A nanobody against a Bacteroides DUF3791 protein

The site on this Bacteroides DUF3791 domain-containing protein posed a problem of mixed chemistry. Its largely helical surface set hydrocarbon side chains close to charged and polar ones, so a binder had to cover the former without stranding the latter away from water or a partner. All structures and binding effects described here were predicted by computation, and none was measured in a laboratory.

Target sequence: MERNFEFSETESRLAFAALCVECAAKRLGCTAGDMYRRMKRVGLIQQIARQLDPLHTQSREYVTQDIVNAVQRLEAQQGIEYKGKKSC

Starting nanobody: QVQLQESGGGLVQAGGSLRLSCTASGRTFGIRDMGWFRQAPGKEREFVATVFLRIGITDYADSVKGRFTISRDNAKNTVYLQMNSLKPEDTAVYYCAASLTGKGRGVEDFDYWGQGTQVTVSS

The two are predicted to dock like this:
């Protein structure tokens, strides 16, 4: 009841990470599941969940571009090459 | 348009620690990614670590992972590099760098550069 409406620090970080995944997936034209796997593979989910505060609404587009660049950059450094169409 | 000022370099014995600071001034609004490169004598300038200023995502060269920690203080437009367990091969001039895009780790991906601060690690 009232506990269902209180977000722990962990729940807030997971909700932010999910939003980041959804926004990046939309930008790249792929499913949230595929985007999550890409981000998890390069350790980005853990970083987002560990250090990031909830997204401020006025920064959504700015944050999304930073996330897309980060995932692609980290993939390139690990030798991961993605050649899929818009759906990832 | 953007000026980067490093501080904190110096001489330290192997196993020691140093903390570098870099403060950005001027038109800092557009900076997405900020951090450090280094250049030892006779070698190319190489990526060390950066942090995306708004989201806190960090990126480290493999040679420094676990020993160096980058952090940011957006209120001061400053990034810090905490360098622990220093080795003689860490000796270099460390340059602060800032990117308007965040697209890559290459020297060509960074738009603004500091003057550099010398770090010397003796055995």
């Amino acid at each position: 009841m009232e506990r269902n409406f209180e977000f722990s620090e962990t729940e807030s970080r997971l909700a932010f990470a999910a939003l980041c995944v959804e926004c990046a997936a939309k930008r790249l034209g792929c499913t949230a599941g595929d985007m999550y796997r890409r981000m998890k593979r390069v350790g980005l989910i853990q970083q987002i969940a560990r250090q990031l505060d909830p997204l401020h609404t006025q920064s959504r587009e700015y944050v999304t571009q930073d996330i897309v660049n980060a995932v692609q950059r980290l993939e390139a450094q690990q030798g991961i090459e993605y050649k899929g169409k818009k759906s990832c | 348009q953007v000026q980067l000022q490093e501080s904190g370099g110096g001489l330290v014995q192997a196993g020691g620690s140093l903390r570098l600071s870099c403060t950005a001034s001027g038109r800092t609004f557009g900076i997405r990614d900020m951090g450090w490169f280094r250049q030892a004598p006779g070698k190319e300038r190489e990526f060390v670590a950066t942090v995306f200023l708004r989201i806190g995502i960090t990126d480290y060269a493999d040679s420094v992972k676990g020993r160096f920690t980058i952090s940011r203080d957006n209120a001061k437009n400053t990034v810090y590099l905490q360098m622990n367990s220093l080795k003689p091969e860490d000796t270099a001039v460390y340059y602060c760098a800032a990117s308007l895009t965040g697209k890559g780790r290459g020297v060509e991906d960074f738009d603004y550069w500091g003057q550099g601060t010398q770090v010397t690690v003796s055995s």

Residues are numbered sequentially along each chain, without an antibody numbering scheme. The starting binder laid its CDR2 loop across target L44, I48, V63, I67 and A70, formed salt bridges to target D66 and R73, and reached target N69, R73 and Q77 with CDR3. Every substitution was made in the binder, and each variant was built on and compared with the current lead, the best design up to that point.

The first variant, R54I, replaced a CDR2 arginine that lay against target Y62. Under this substitution, interaction with the target was predicted to be favoured, and the variant became the current lead. The isoleucine rested on target Q58 instead. The arginine had formed no salt bridge, so a compact hydrocarbon probably offered packing without the cost of desolvating a charge.

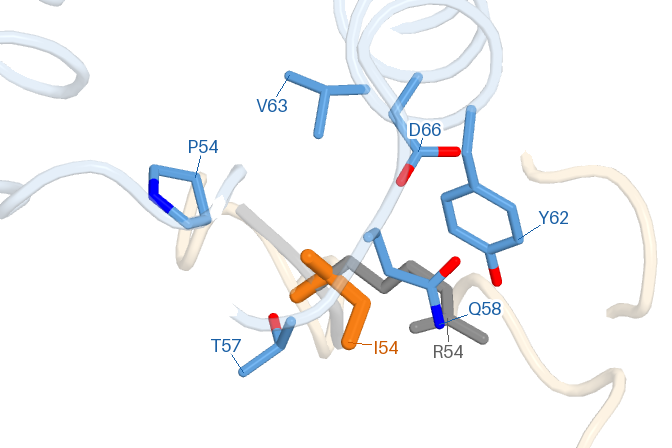
R54I near target Q58, Y62 and V63, with the old side chain in gray, the new one in orange and target residues in blue. Only one of the repeated predictions is pictured each time, with dashes for its possible hydrogen bonds; the text goes by what most predictions agree on, which may be fewer bonds.

T58Y changed a CDR2 threonine that hydrogen-bonded to target Q47 through both backbone and side chain. The model indicated a weaker interface. Only the backbone bond survived, and binder I57 lost contact with target A70. Tyrosine probably held its hydroxyl too far out to replace threonine's.

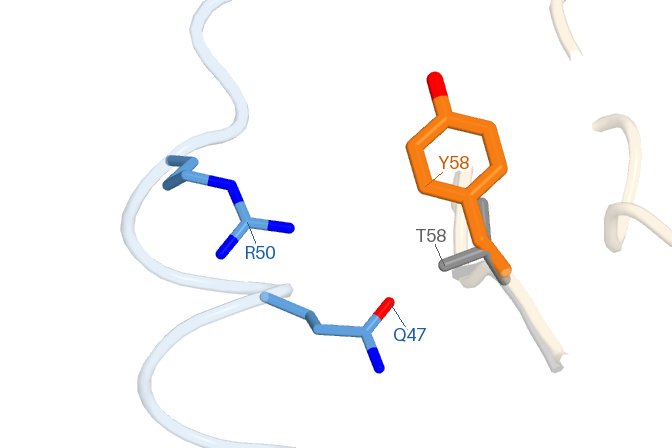
T58Y beside target Q47 and R50.

G102F put a ring on a CDR3 glycine whose backbone hydrogen-bonded to target R73. With it introduced, binding was expected to weaken greatly. No reliable bound arrangement emerged. The loop may have needed glycine's small size or its unusual backbone freedom.

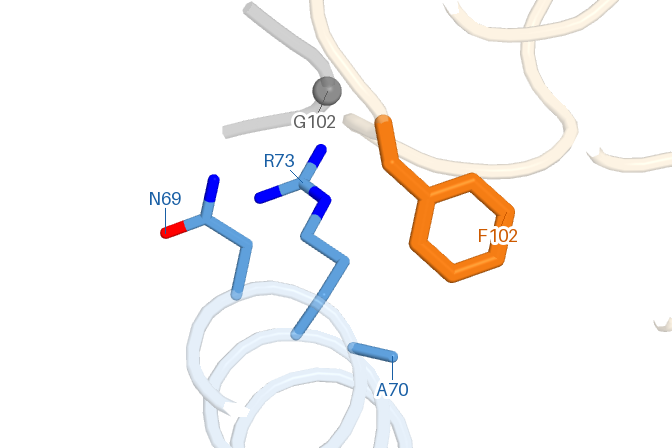
G102F with target N69, A70 and R73.

D33G, F52L and I55T came together. In CDR1, binder D33 had formed a salt bridge with target R73; in CDR2, F52 had covered target D66, A70 and R73, and I55 had touched target V63, D66 and I67. The predicted outcome was a large loss of binding, with no dependable placement of the binder. Removing the salt bridge was a plausible cause, but the three effects could not be separated.

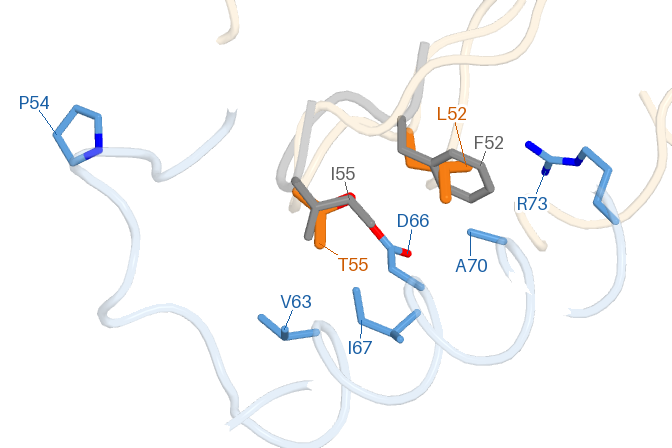
I55T and F52L among target V63, D66, I67, A70 and R73.

The next variant combined D33E and I55S with G104M, at a CDR3 glycine that only grazed target R73. Predicted interaction with the target was essentially unaffected, and the lead was kept. Binder E33 preserved the salt bridge, S55 hydrogen-bonded to target D66, and M104 leaned on target R73. These contacts may have offset the lost isoleucine packing.

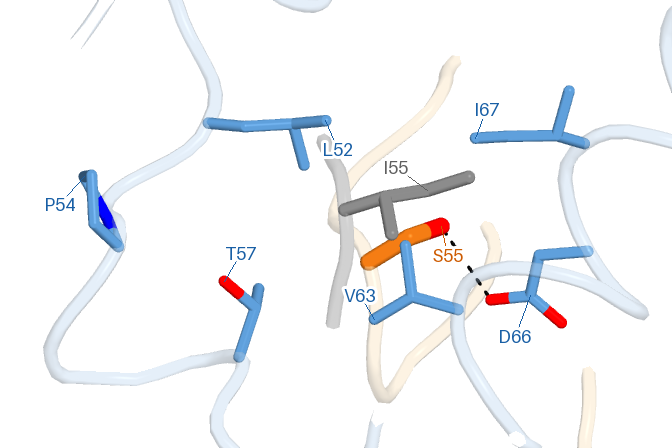
I55S near target V63, D66 and I67.

R32N, F52I and I57R altered CDR1 and CDR2 at once. Binder R32 had paired with target D66 and both packed and hydrogen-bonded against Y62, F52 had covered target D66, A70 and R73, and I57 had touched target L44, I48 and A70. The model reported a much weaker interface and could not place the binder with confidence. Losing a salt bridge or forcing a charge onto a hydrophobic patch could each have contributed.

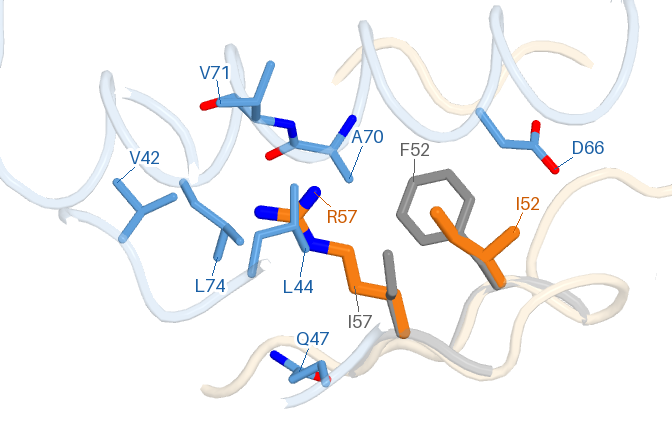
I57R and F52I, laid onto the earlier design's pose, near target L44, Q47, D66, A70 and L74.

I55K alone replaced the isoleucine that sat on target V63, D66 and I67. Once it was introduced, predicted binding fell sharply. The lysine reached target F16 and formed a salt bridge with target D53, keeping V63 but leaving D66 and I67. The new ion pair apparently did not repay the cost of fitting a long, charged chain among hydrophobic residues.

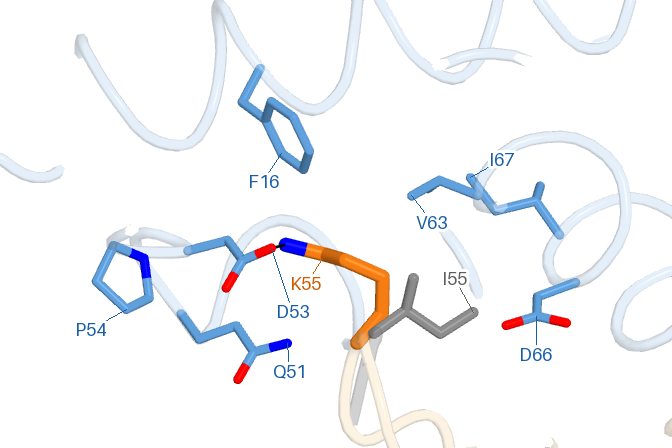
I55K with target F16, D53, V63, D66 and I67.

R32L, I55L and G104P changed the arginine engaging target Y62 and D66, the isoleucine on target V63, D66 and I67, and the glycine near target R73. The computed outcome was a severe loss of binding, without a trustworthy bound structure. Leucine could not replace the arginine's salt bridge, and proline may have distorted CDR3, but no substitution was isolated.

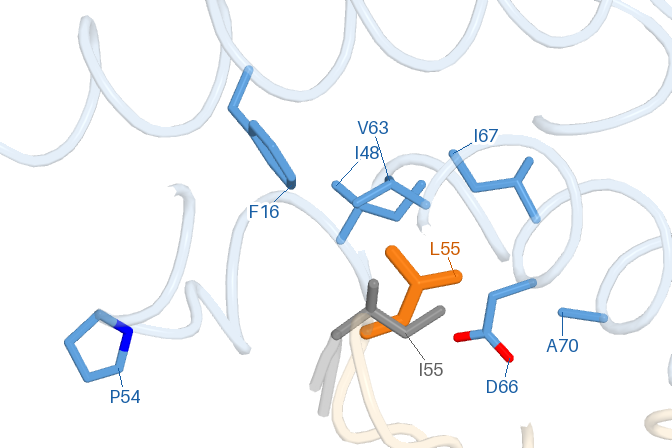
I55L among target F16, V63, D66 and I67.

R32F, I55K and I57Y replaced that same arginine and both isoleucines, which together had spanned the target from V63 and I67 to L44 and I48. Under this variant, interaction was predicted to be strongly disfavoured, and the binder's position was uncertain. I55K had been damaging alone, so little could be learned about the two aromatic substitutions.

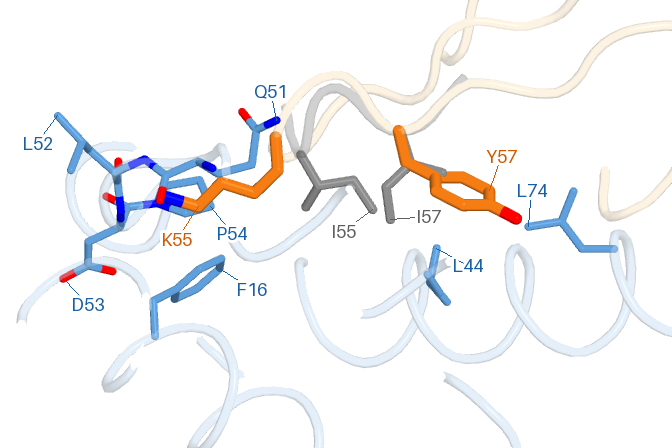
I55K and I57Y, laid onto the earlier design's pose, near target F16, L44, D53 and L74.

F52T removed the ring covering target D66, A70 and R73. In the model, the interface stayed about as strong, and the lead was unchanged. The threonine hardly reached target R73, and the binder shifted, losing the hydrogen bond from its T50 to that arginine while the backbones of its I55 and G56 bonded to target Q47. Repositioning seemed to compensate for the missing ring.

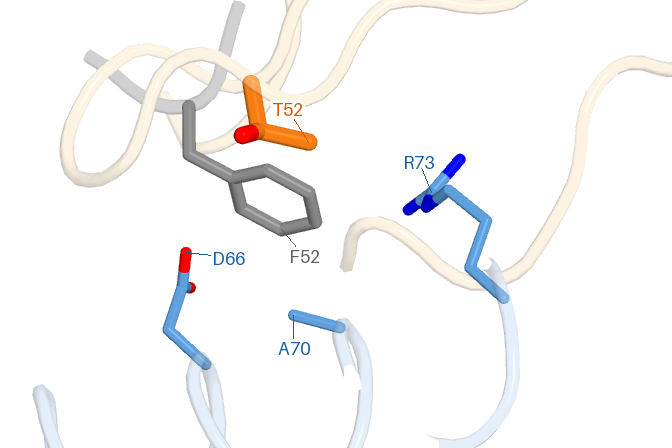
F52T beside target D66, A70 and R73.

G102E placed an acid at the glycine whose backbone bonded to target R73. With this substitution, binding was expected to be far weaker, and no convincing complex formed. An acid near an arginine might look attractive, but as with phenylalanine, simply adding a side chain here may have disrupted the loop.

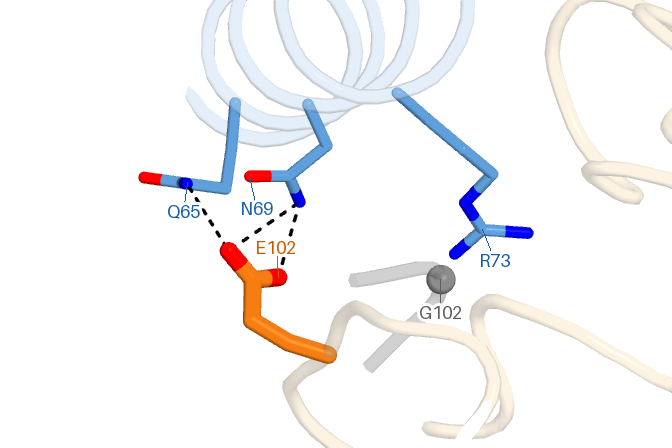
G102E with target Q65, N69 and R73.

I55Y exchanged the isoleucine on target V63, D66 and I67 for an aromatic residue. The predicted outcome was a large loss of binding. The tyrosine touched target L44, L55 and A70 and hydrogen-bonded to D66, but left V63 and I67, while binder I57 lost target L44. The ring probably displaced its neighbours, which suggested limited room at a position that had tolerated serine.

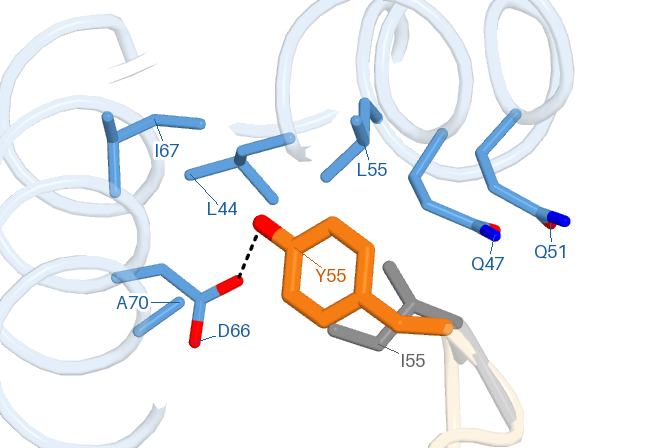
I55Y, with the old binder laid onto the new pose, near target L44, L55, D66, I67 and A70.

F52L was then tried alone, again replacing the ring over target D66, A70 and R73. Under this variant, predicted interaction was favoured, and it became the current lead. The leucine touched target N69, A70 and R73, and the binder shifted, bringing its I31 and R32 to target Y62 and Q65, respectively. However, binder T58 lost its bonds to target Q47, and D59 its salt bridge to target R73, so the contacts did not clearly explain the gain.

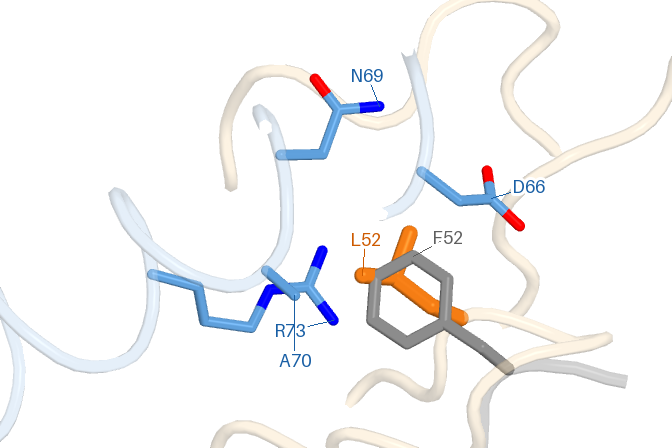
F52L with target D66, N69, A70 and R73.

D33E lengthened the acid paired with target R73. The model left the interface at about the same strength, and the substitution was not kept. The salt bridge persisted and binder D59 regained its own, while binder I31 lost its bond to target Y62. Either acid seemed able to serve.

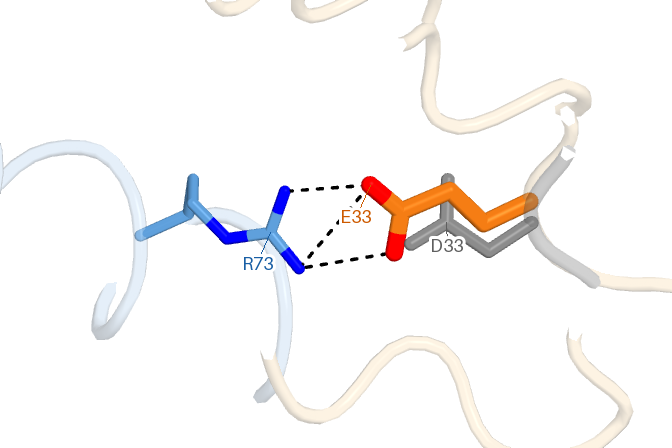
D33E beside target R73.

G56S, I57L and D59N all fell in CDR2. Binder G56 had skimmed target Q47, I57 had contacted target L44, Q47, A70, R73 and L74, and D59 had touched target R73 and hydrogen-bonded to Q77. With these introduced, binding was predicted to weaken greatly, and no reliable complex was found. Each looked conservative, yet together they altered flexibility, branching and charge in one short stretch.

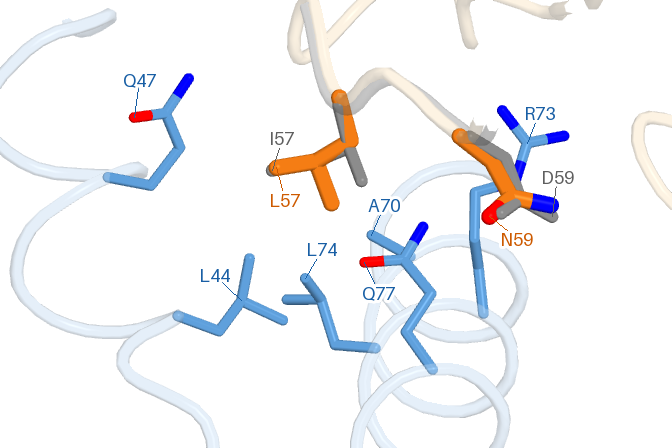
I57L and D59N, laid onto the earlier design's pose, near target L44, Q47, R73, L74 and Q77.

D33E, L52W and I57V changed the acid paired with target R73, the leucine on target N69, A70 and R73, and the isoleucine stretching from target L44 to L74. The computed outcome was a gain in binding, and all three passed into the current lead. Binder E33 kept the salt bridge, W52 added target D66 to the leucine's contacts, and V57 touched only target L44 and Q47. The backbone of binder I54 also bonded to that of target D53. Since D33E alone had been neutral, the gain may have come from a broad ring paired with a smaller neighbour, although neither was tested separately.

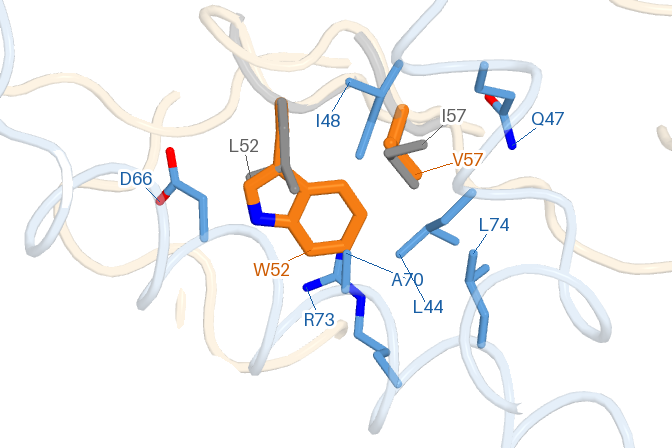
I57V and L52W, with the old binder laid onto the new pose, near target L44, Q47, D66, A70 and R73.

L53G, G102I and K103N came next. Binder L53 in CDR2 had only brushed target D53; in CDR3, G102 now bonded through its backbone to target N69, and K103 lightly touched target N69 and R73. Interaction was predicted to be strongly disfavoured, with no credible bound arrangement. Losing G102 was the likeliest cause, given the earlier substitutions there, though the others could have contributed.

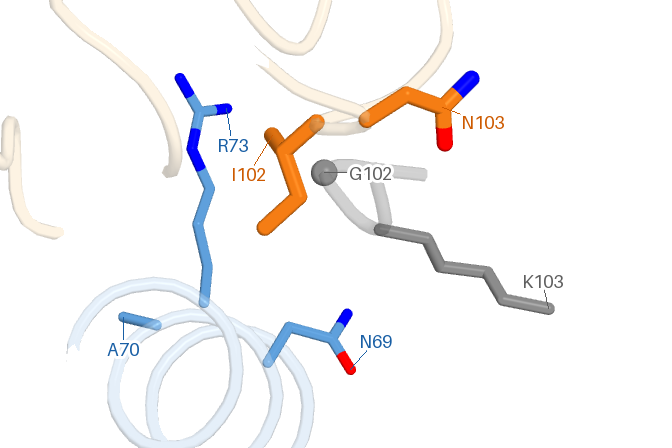
G102I and K103N with target N69, A70 and R73.

I54T replaced an isoleucine that by now lay against target H56, Q58, Y62 and V63, with its backbone bonded to target D53. The model indicated a weaker interface. Threonine hydrogen-bonded to target H56 but gave up Y62, V63 and the backbone bond. Together with the arginine comparison, this suggested a preference for hydrocarbon here.

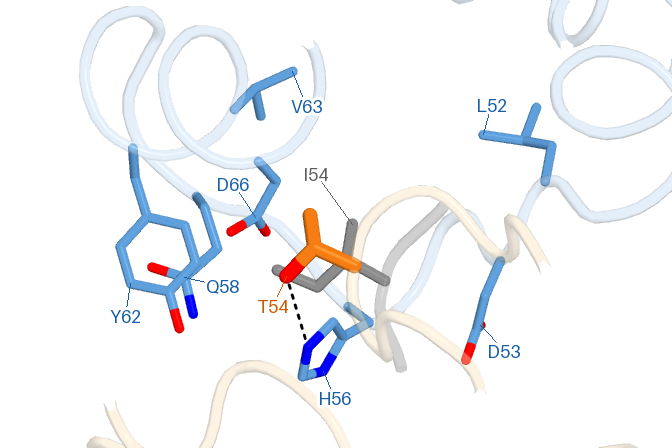
I54T among target D53, H56, Q58, Y62 and V63.

V57T swapped a methyl for a hydroxyl on the valine touching target L44 and Q47. With it introduced, binding was expected to weaken greatly. Threonine kept only target L44, and binder T58 lost its backbone bond to target Q47. As the shapes were nearly identical, the likely cost was an unpaired hydroxyl against a hydrophobic patch.

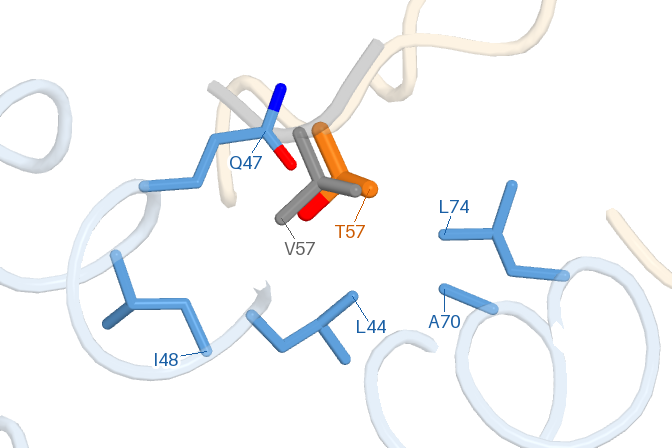
V57T near target L44, Q47, I48, A70 and L74.

The best design overall was the lead produced by D33E, L52W and I57V. It differed from the start by D33E, F52W, R54I and I57V, had a confidently modelled interface, and was predicted to bind far better.

Final sequence: QVQLQESGGGLVQAGGSLRLSCTASGRTFGIREMGWFRQAPGKEREFVATVWLIIGVTDYADSVKGRFTISRDNAKNTVYLQMNSLKPEDTAVYYCAASLTGKGRGVEDFDYWGQGTQVTVSS

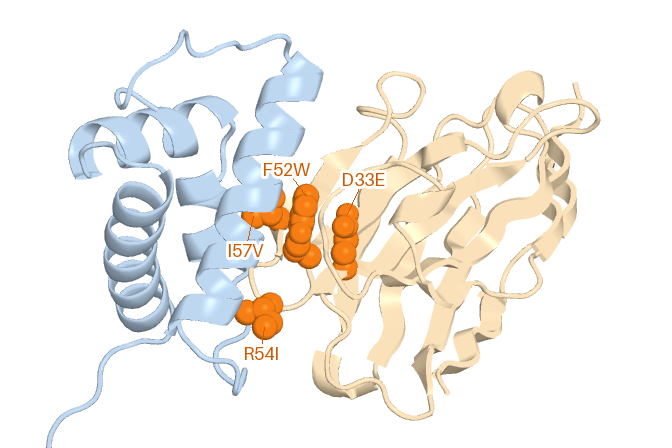
The final complex, with the target in pale blue, the binder in pale orange and the side chains that differ from the start as orange spheres.

The predictions favoured compact hydrophobic side chains in CDR2: isoleucine at binder position 54 against target Y62 and V63, isoleucine at 55 against target D66 and I67, and valine or isoleucine at 57 against target L44. Position 52, over target A70 and R73, was more accommodating, taking leucine or, alongside V57, tryptophan.

Around this core, they favoured an acid at binder position 33 for target R73, threonine at 58 for target Q47, and glycine at 102, whose backbone met target N69. Binder R32 and D59, paired with target D66 and R73, also seemed worth keeping, though neither was changed alone. The things to avoid were long or bulky residues at 55, polar ones at 54 and 57, tyrosine at 58 and added side chains at 102. On this surface, a new hydrogen bond or salt bridge did not improve predicted binding when it came at the expense of hydrophobic fit.